Engineer: The target is a 4-vinyl reductase 4VR domain-containing protein from a Candidatus Firestonebacteria bacterium: MPADNSNIKGSCIKSVCEFVKADAGEQKWQQIIEKLPALDRAAFFGVILPSKWYPIESYFNLLREIEKQIGGAARPDLGIEIGKKIIADGLNSFYRMMMGILNTSWILTKAPSLWKMYFDKETLTILHVSDGRLEVKIDTPLDPPKMYCCAVMGGILQALESSGGRQCRGQEVKCRANHEACCEYHLTWQMK

The starting design is a 63-residue minibinder: SIDYDKLSDKELKKVSKKLIKNLKKIANLDHPFSDHAAEMHKELKKAAKAGDNKAARRAIRKI

Modelled complex:
Amino acid sequence: MPADNSNIKGSCIKSVCEFVKADAGEQKWQQIIEKLPALDRAAFFGVILPSKWYPIESYFNLLREIEKQIGGAARPDLGIEIGKKIIADGLNSFYRMMMGILNTSWILTKAPSLWKMYFDKETLTILHVSDGRLEVKIDTPLDPPKMYCCAVMGGILQALESSGGRQCRGQEVKCRANHEACCEYHLTWQMK
Amino acid sequence: SIDYDKLSDKELKKVSKKLIKNLKKIANLDHPFSDHAAEMHKELKKAAKAGDNKAARRAIRKI
Repeated sequence: MPADNSNIKGSCIKSVCEFVKADAGEQKWQQIIEKLPALDRAAFFGVILPSKWYPIESYFNLLREIEKQIGGAARPDLGIEIGKKIIADGLNSFYRMMMGILNTSWILTKAPSLWKMYFDKETLTILHVSDGRLEVKIDTPLDPPKMYCCAVMGGILQALESSGGRQCRGQEVKCRANHEACCEYHLTWQMK
Repeated sequence: SIDYDKLSDKELKKVSKKLIKNLKKIANLDHPFSDHAAEMHKELKKAAKAGDNKAARRAIRKI
């Protein structure tokens, strides 16, 4: 089924915008936006609305242009950094309002439903969970850019860190951007 | 980190009151979790009004 109706929450795009402005400045953000297809340019030129759904293809185009203009071999962790920002912006405020009653057990139990708060057509499946270890699969209806896969890993790492995990580490063992069937991630952490 | 499954009934009432207030705040924000918070607020508030500690624990587990 084509994914022309697959969407991402605008809060993700707003976090990316804030990241790029902090990292490379307002002018660089404008230069990135100017290179996007016209519909994407129009959507992102003005105010990005955090609770609105945006086409995931627009998000992929944005990430491709970011990689082109400020990424590359000199910035091997850029995607991870972006993903951490996205999740920190949403999840840390939620944790603060929940007054410390949420932990890694909560995030591991809720990860598939939390994923749906950010992506309406993507699926996160927990393949394995044990003390300090997590294996997850992400099914994306479209072929994502590599930076998207890196940002997903960054987001998962941040969710573990925000919920109490220490020394969180991750590896993408299958990647849809490398023409494999899905994105699969293996993560480890220590409890604090 | 609080293990909310082990809260006493007295602590549960205190935590529930704060959670109801905070869930309502998130529900009214332009936030990725606002719809989830609105659903949890409704469920937890209903349980608290009824004085139903089992229902309150179930609602908190769903957060």

Where do they meet?

Analyst: Mainly along a greasy, largely helical target surface that includes Phe94, Met97, Met98, Ile101, Met117 and Tyr118, with Pro50 and Ser51 in a nearby loop. The structures and binding effects here all come from computation, not measurement.

Engineer: Call the best design so far the template, and compare each variant with it. What do the binder swaps N22L, H31Y and R61N do?

Analyst: Asn22 hydrogen-bonds to the backbone of target Met97, His31 to target Gly90 and Ser93, and Arg61 grazes target Lys110. Predicted affinity decreases, and no reliable pose emerges. Losing those hydrogen bonds may matter, but the swaps are not separated.

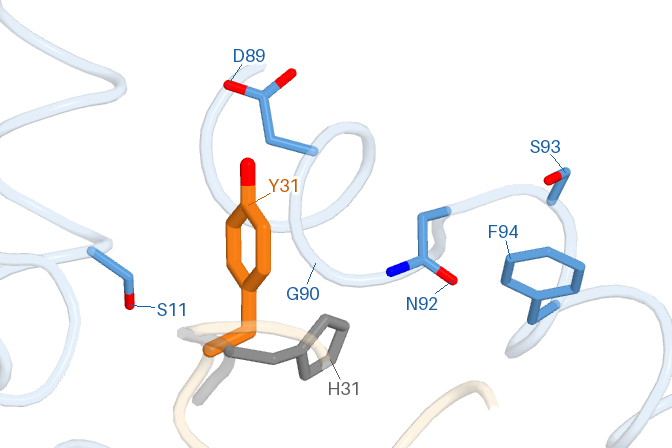
H31Y near target Gly90, Ser93 and Phe94, with the old side chain gray, the new one orange and target residues blue. Each close-up shows one of several predicted models, with close polar atoms joined by dashes; only those that persist from model to model count as bonds in the text.

Engineer: What about F33I?

Analyst: Phe33 nestles among target Leu91, Phe94, Leu114, Met117 and Tyr118. The variant is expected to be a weaker binder, with uncertain placement. Isoleucine is hydrophobic too, but probably cannot fill the space of a flat ring.

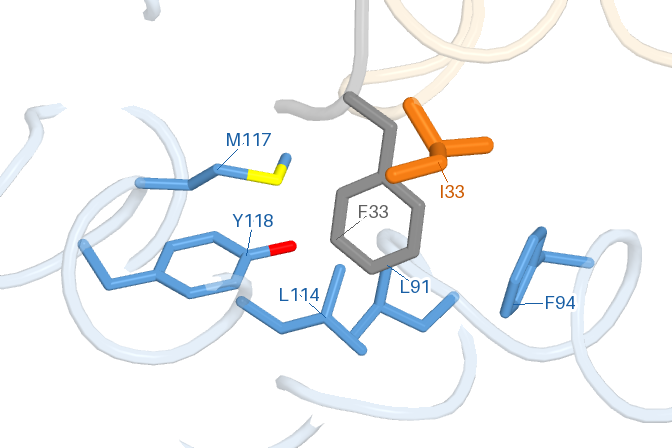
F33I among target Leu91, Phe94, Leu114, Met117 and Tyr118.

Engineer: And I2V, L19I and F33M?

Analyst: Ile2 has no lasting contact, Leu19 rests on target Met98 and Ile101, and Phe33 occupies its pocket. The predicted effect is negative, and the pose is unresolved. The missing ring is again a suspect, though not the only one.

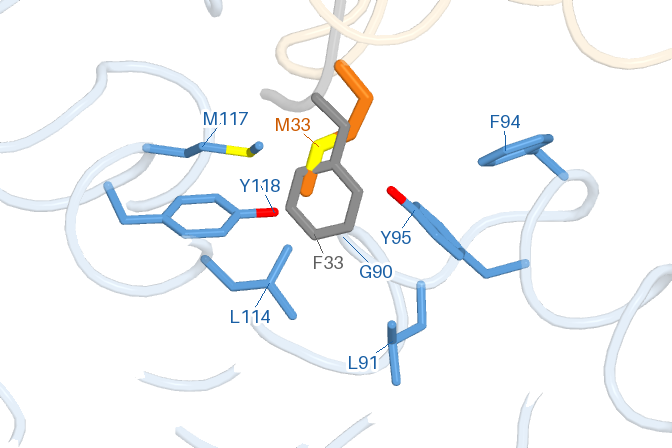
F33M near target Phe94, Leu114, Met117 and Tyr118.

Engineer: How do K25N and D30N fare?

Analyst: Lys25 lies against target Met97, while Asp30 touches target Pro50 and hydrogen-bonds to Ser51. The pair is computed to be unfavorable, with no trustworthy pose. Either Lys25's reach or Asp30's charge could be missed.

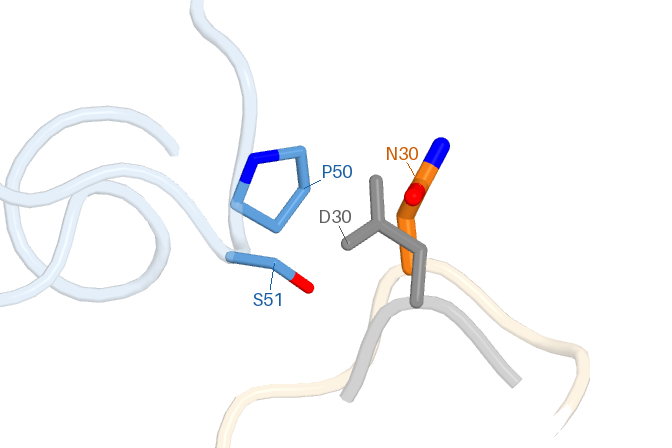
D30N beside target Pro50 and Ser51.

Engineer: Suppose we take I2V with H31W.

Analyst: Ile2 lacks a steady partner, and His31 bonds to target Gly90 and Ser93. By the model, this variant is less likely to bind, and its position is unclear. Tryptophan may be too bulky for that polar niche, although it is not tested alone.

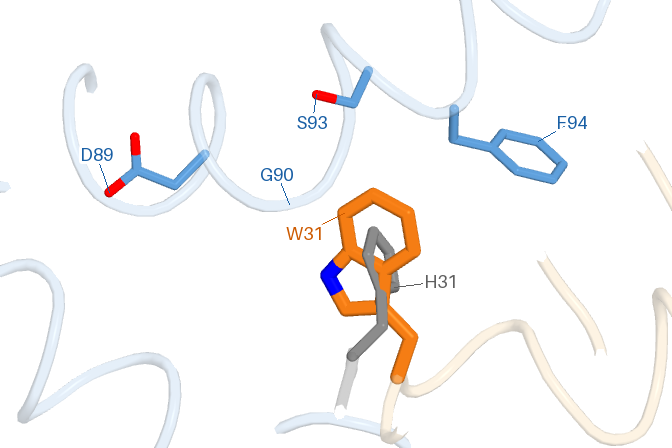
H31W near target Gly90, Ser93 and Phe94.

Engineer: What happens with I60Y and K62M?

Analyst: Ile60 brushes target Ile101, and Lys62's backbone hydrogen-bonds to target Lys110. Predicted affinity is about unchanged, so the template stays. Tyr60 finds no steady partner, Met62 only skims Lys110, and binder Leu29 replaces Lys25 against target Met97. That backbone bond seems dispensable.

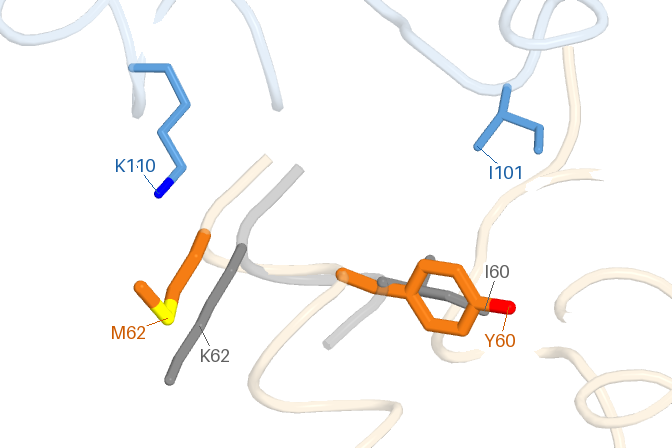
K62M and I60Y with target Lys110 and Ile101.

Engineer: And K18R?

Analyst: Lys18 leans on target Met99. The predicted effect is essentially neutral, and the swap is not kept. Arginine makes the same contact, probably because both residues offer a long, flexible stalk.

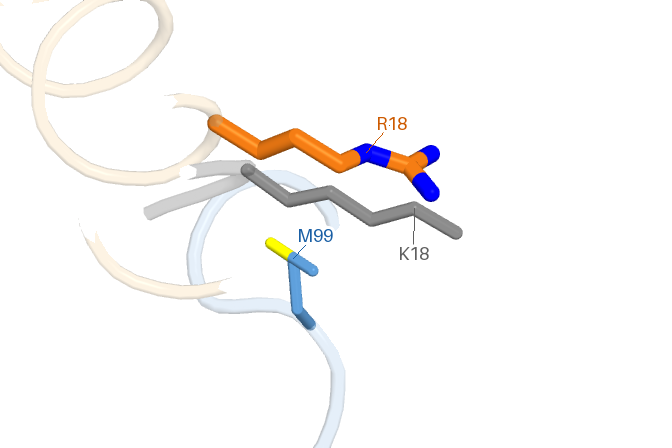
K18R beside target Met99.

Engineer: What comes of D5E and V15M?

Analyst: Neither Asp5 nor Val15 touches the target consistently. The variant is expected to be a much stronger binder and becomes the template. Glu5 stays free, while Met15 reaches target Ile101. Longer hydrophobic reach is a plausible reason, though the swaps come together.

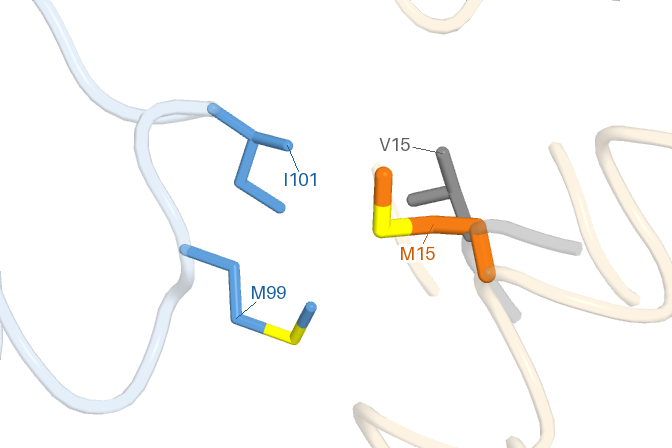
V15M near target Met99 and Ile101.

Engineer: How about D30V?

Analyst: Asp30 touches target Pro50 and hydrogen-bonds to Ser51. Predicted affinity decreases. Valine keeps the proline contact, but its side chain cannot accept a hydrogen bond, which likely explains the loss.

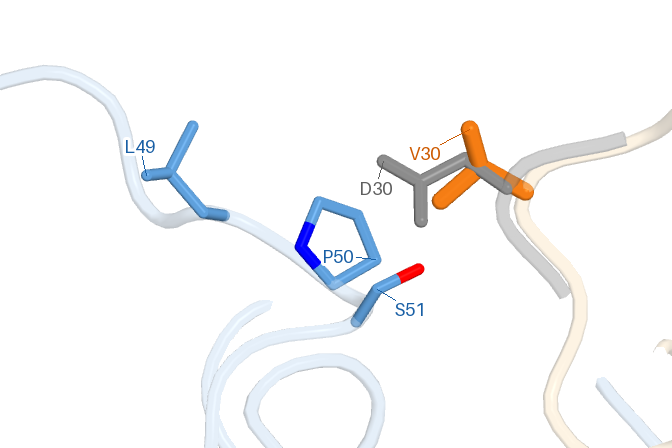
D30V beside target Leu49, Pro50 and Ser51.

Engineer: What do M15I and L19I do?

Analyst: Both old residues sit against target Ile101, and Leu19 also meets target Met98. The pair is computed to be strongly unfavorable. Ile15 hardly reaches Ile101, and Ile19 keeps Ile101 but loses Met98. Branching close to the backbone may suit this helix face poorly.

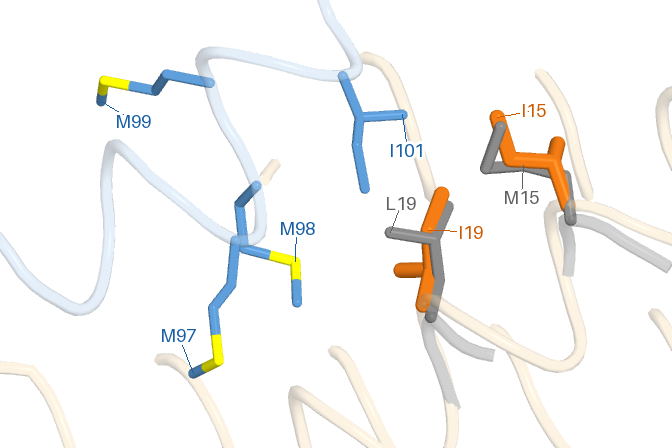
L19I and M15I near target Met98 and Ile101.

Engineer: And S8D with M40K?

Analyst: Ser8 and Met40 have no regular target contacts. The predicted effect is positive, and both swaps join the template. Asp8 stays free, and Lys40 lies near target Lys110, where like charges should repel, so neither explains the gain directly. Elsewhere, binder Tyr4 picks up target Ile101 and binder His36 picks up target Phe94.

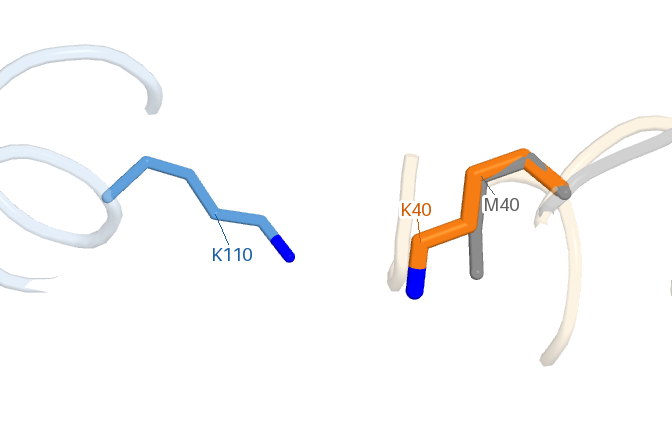
M40K near target Lys110.

Engineer: What about I26V?

Analyst: Ile26 presses on target Phe94 and Met97. Predicted affinity decreases sharply. Valine touches both, but binder Ile2 loses target Gly100 and binder His36 loses Phe94. One carbon fewer apparently loosens the wider fit.

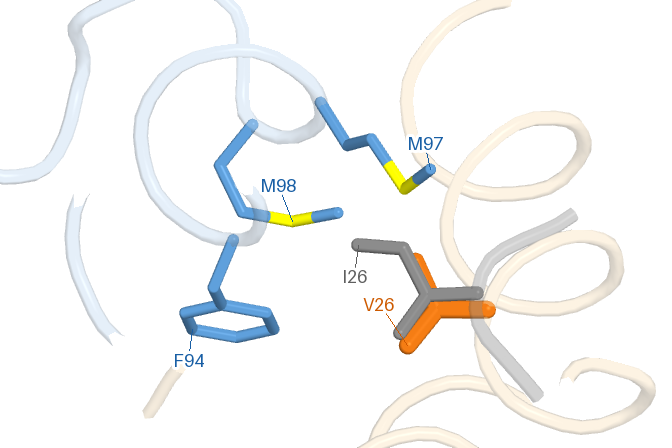
I26V against target Phe94, Met97 and Met98.

Engineer: How does L19A fare?

Analyst: Leu19 contacts target Met98 and Ile101. By the model, the variant is more likely to bind, so it becomes the template. Ala19 keeps only Ile101, and binder Lys18 now meets it too. Binder Ile2 trades target Gly100 for a hydrogen bond to target Asn103, while binder Tyr4 switches from packing on Ile101 to bonding with its backbone. A small side chain may let this target loop settle differently.

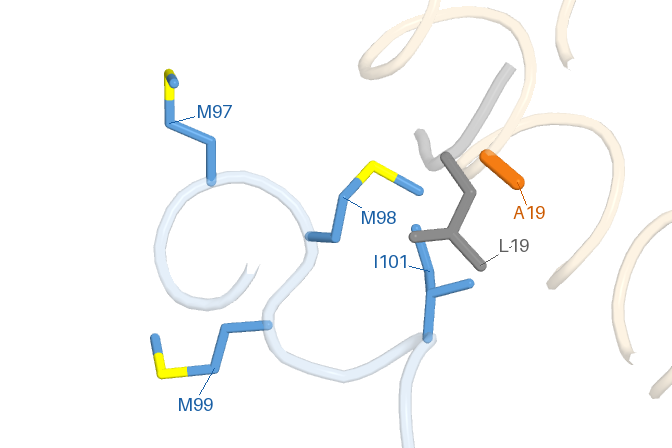
L19A near target Met98 and Ile101.

Engineer: Consider S1Y, Y4F and D30E.

Analyst: Ser1 grazes target Asn103, Tyr4 bonds to target Ile101's backbone, and Asp30 now rests only on target Pro50. Together the swaps are computed to be unfavorable. Tyr1 makes only glancing contacts, Glu30 bonds to target Ser51, and Phe4, lacking a hydroxyl, loses its hydrogen bond. That loss may outweigh the gain.

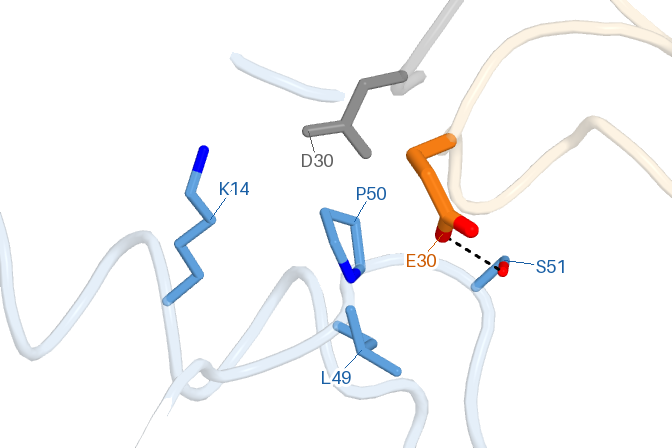
D30E near target Leu49, Pro50 and Ser51.

Engineer: What of N22E and D30F?

Analyst: Asn22 bonds to target Met97's backbone, and Asp30 touches target Pro50. The variant is expected to be a far weaker binder, with no dependable pose. Glutamate cannot donate a hydrogen bond as asparagine does, and phenylalanine may crowd the target loop. Either could be responsible.

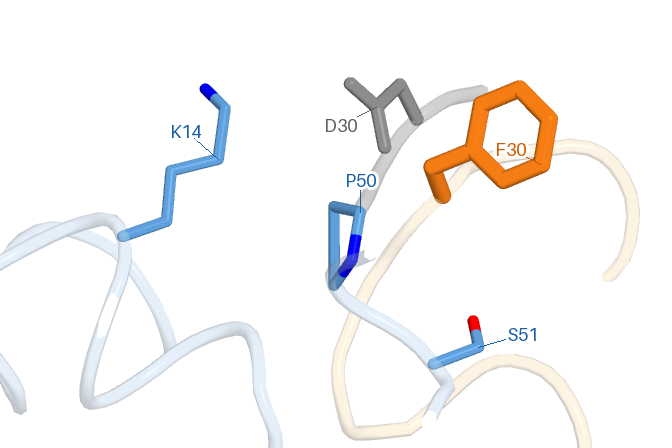
D30F near target Pro50 and Ser51.

Engineer: And L29Y, F33Y and R61K?

Analyst: Leu29 lies on target Met97, Phe33 fills its pocket, and Arg61 brushes target Lys110. The predicted effect is strongly negative, leaving the placement in doubt. Burying a hydroxyl at binder position 33 could be costly, but that swap is not isolated.

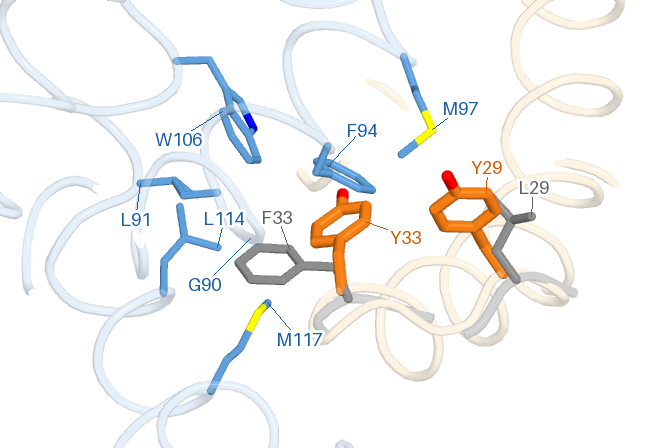
F33Y and L29Y, laid onto the earlier design's pose, near target Phe94, Met97 and Met117.

Engineer: What do Y4M and F33Q give?

Analyst: Tyr4 bonds to target Ile101, and Phe33 sits in the hydrophobic pocket. Predicted affinity decreases steeply, and no convincing pose appears. Methionine lacks the hydroxyl and glutamine brings a polar amide to a greasy site, so both may contribute.

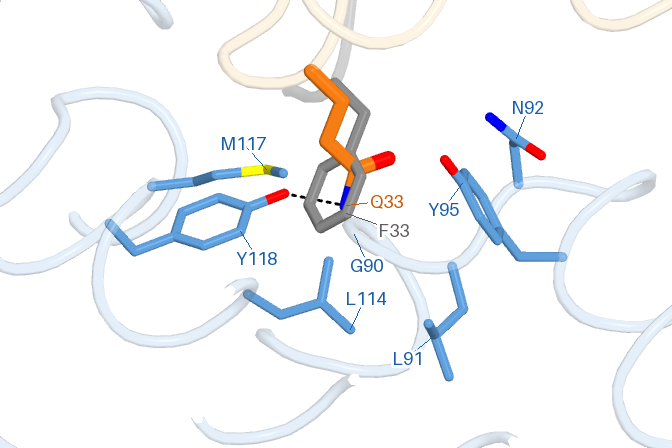
F33Q near target Leu91, Leu114, Met117 and Tyr118.

Engineer: How about S1T, L29I and D30E?

Analyst: Ser1 skims target Asn103, Leu29 meets target Met97, and Asp30 meets target Pro50. The combination is computed to be favorable and is carried forward. Thr1 and Ile29 keep those contacts, while Glu30 adds target Leu49 and bonds to Ser51's side chain and backbone. Binder His31, Pro32 and Phe33 also gain target Gly90, Tyr118 and Trp106, respectively. Glutamate's reach may help, but D30E also appears in an unfavorable variant, so it cannot take sole credit.

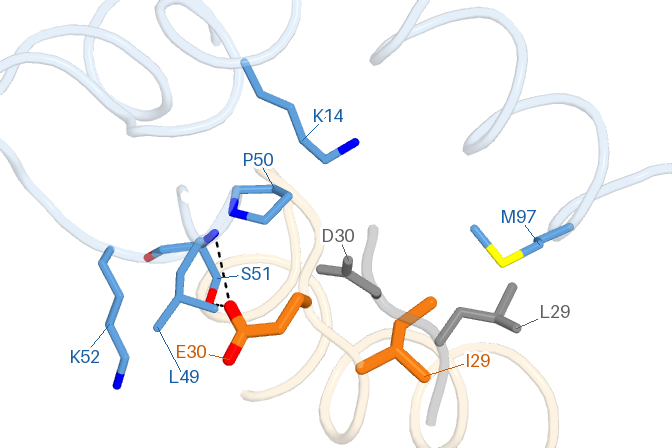
D30E and L29I near target Leu49, Pro50, Ser51 and Met97.

Engineer: Which design comes out best overall?

Analyst: That one, carrying S1T, D5E, S8D, V15M, L19A, L29I, D30E and M40K. It has a confidently modelled interface and is expected to be a much stronger binder than the start: TIDYEKLDDKELKKMSKKAIKNLKKIANIEHPFSDHAAEKHKELKKAAKAGDNKAARRAIRKI

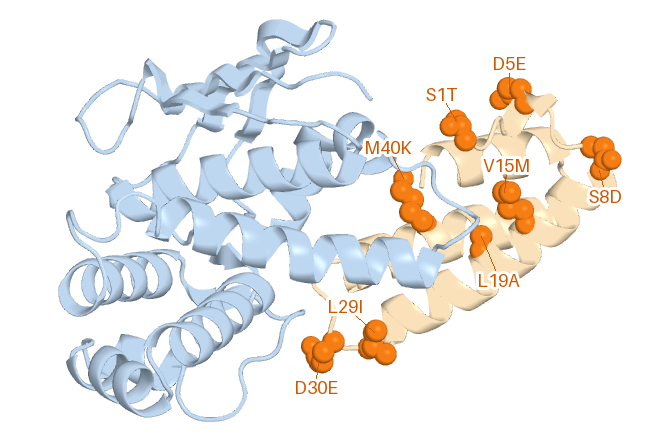
The final complex, with the target pale blue, the binder pale orange and side chains that differ from the start as orange spheres.

Engineer: So what does this target want from a binder?

Analyst: The predictions favor a closely fitted hydrophobic core: binder Phe33 against target Phe94, Trp106, Met117 and Tyr118, and binder Ile26 against target Phe94, Met97 and Met98. Beside target Ile101, they prefer small alanine at binder position 19. Methionine at 15 arrives with a large predicted gain, though it is not among the final contacts.

Around that core, they favor hydrogen-bonding side chains: binder Tyr4 to target Ile101, Asn22 to target Met97, His31 to target Gly90 and Ser93, and an acid at 30 to target Ser51. Much of that evidence comes from combined swaps. Binder positions 18, 60 and 62 appear tolerant of the changes tried. The predictions argue against replacing Phe33, shortening Ile26, putting a hydrophobic residue at 30, or enlarging His31.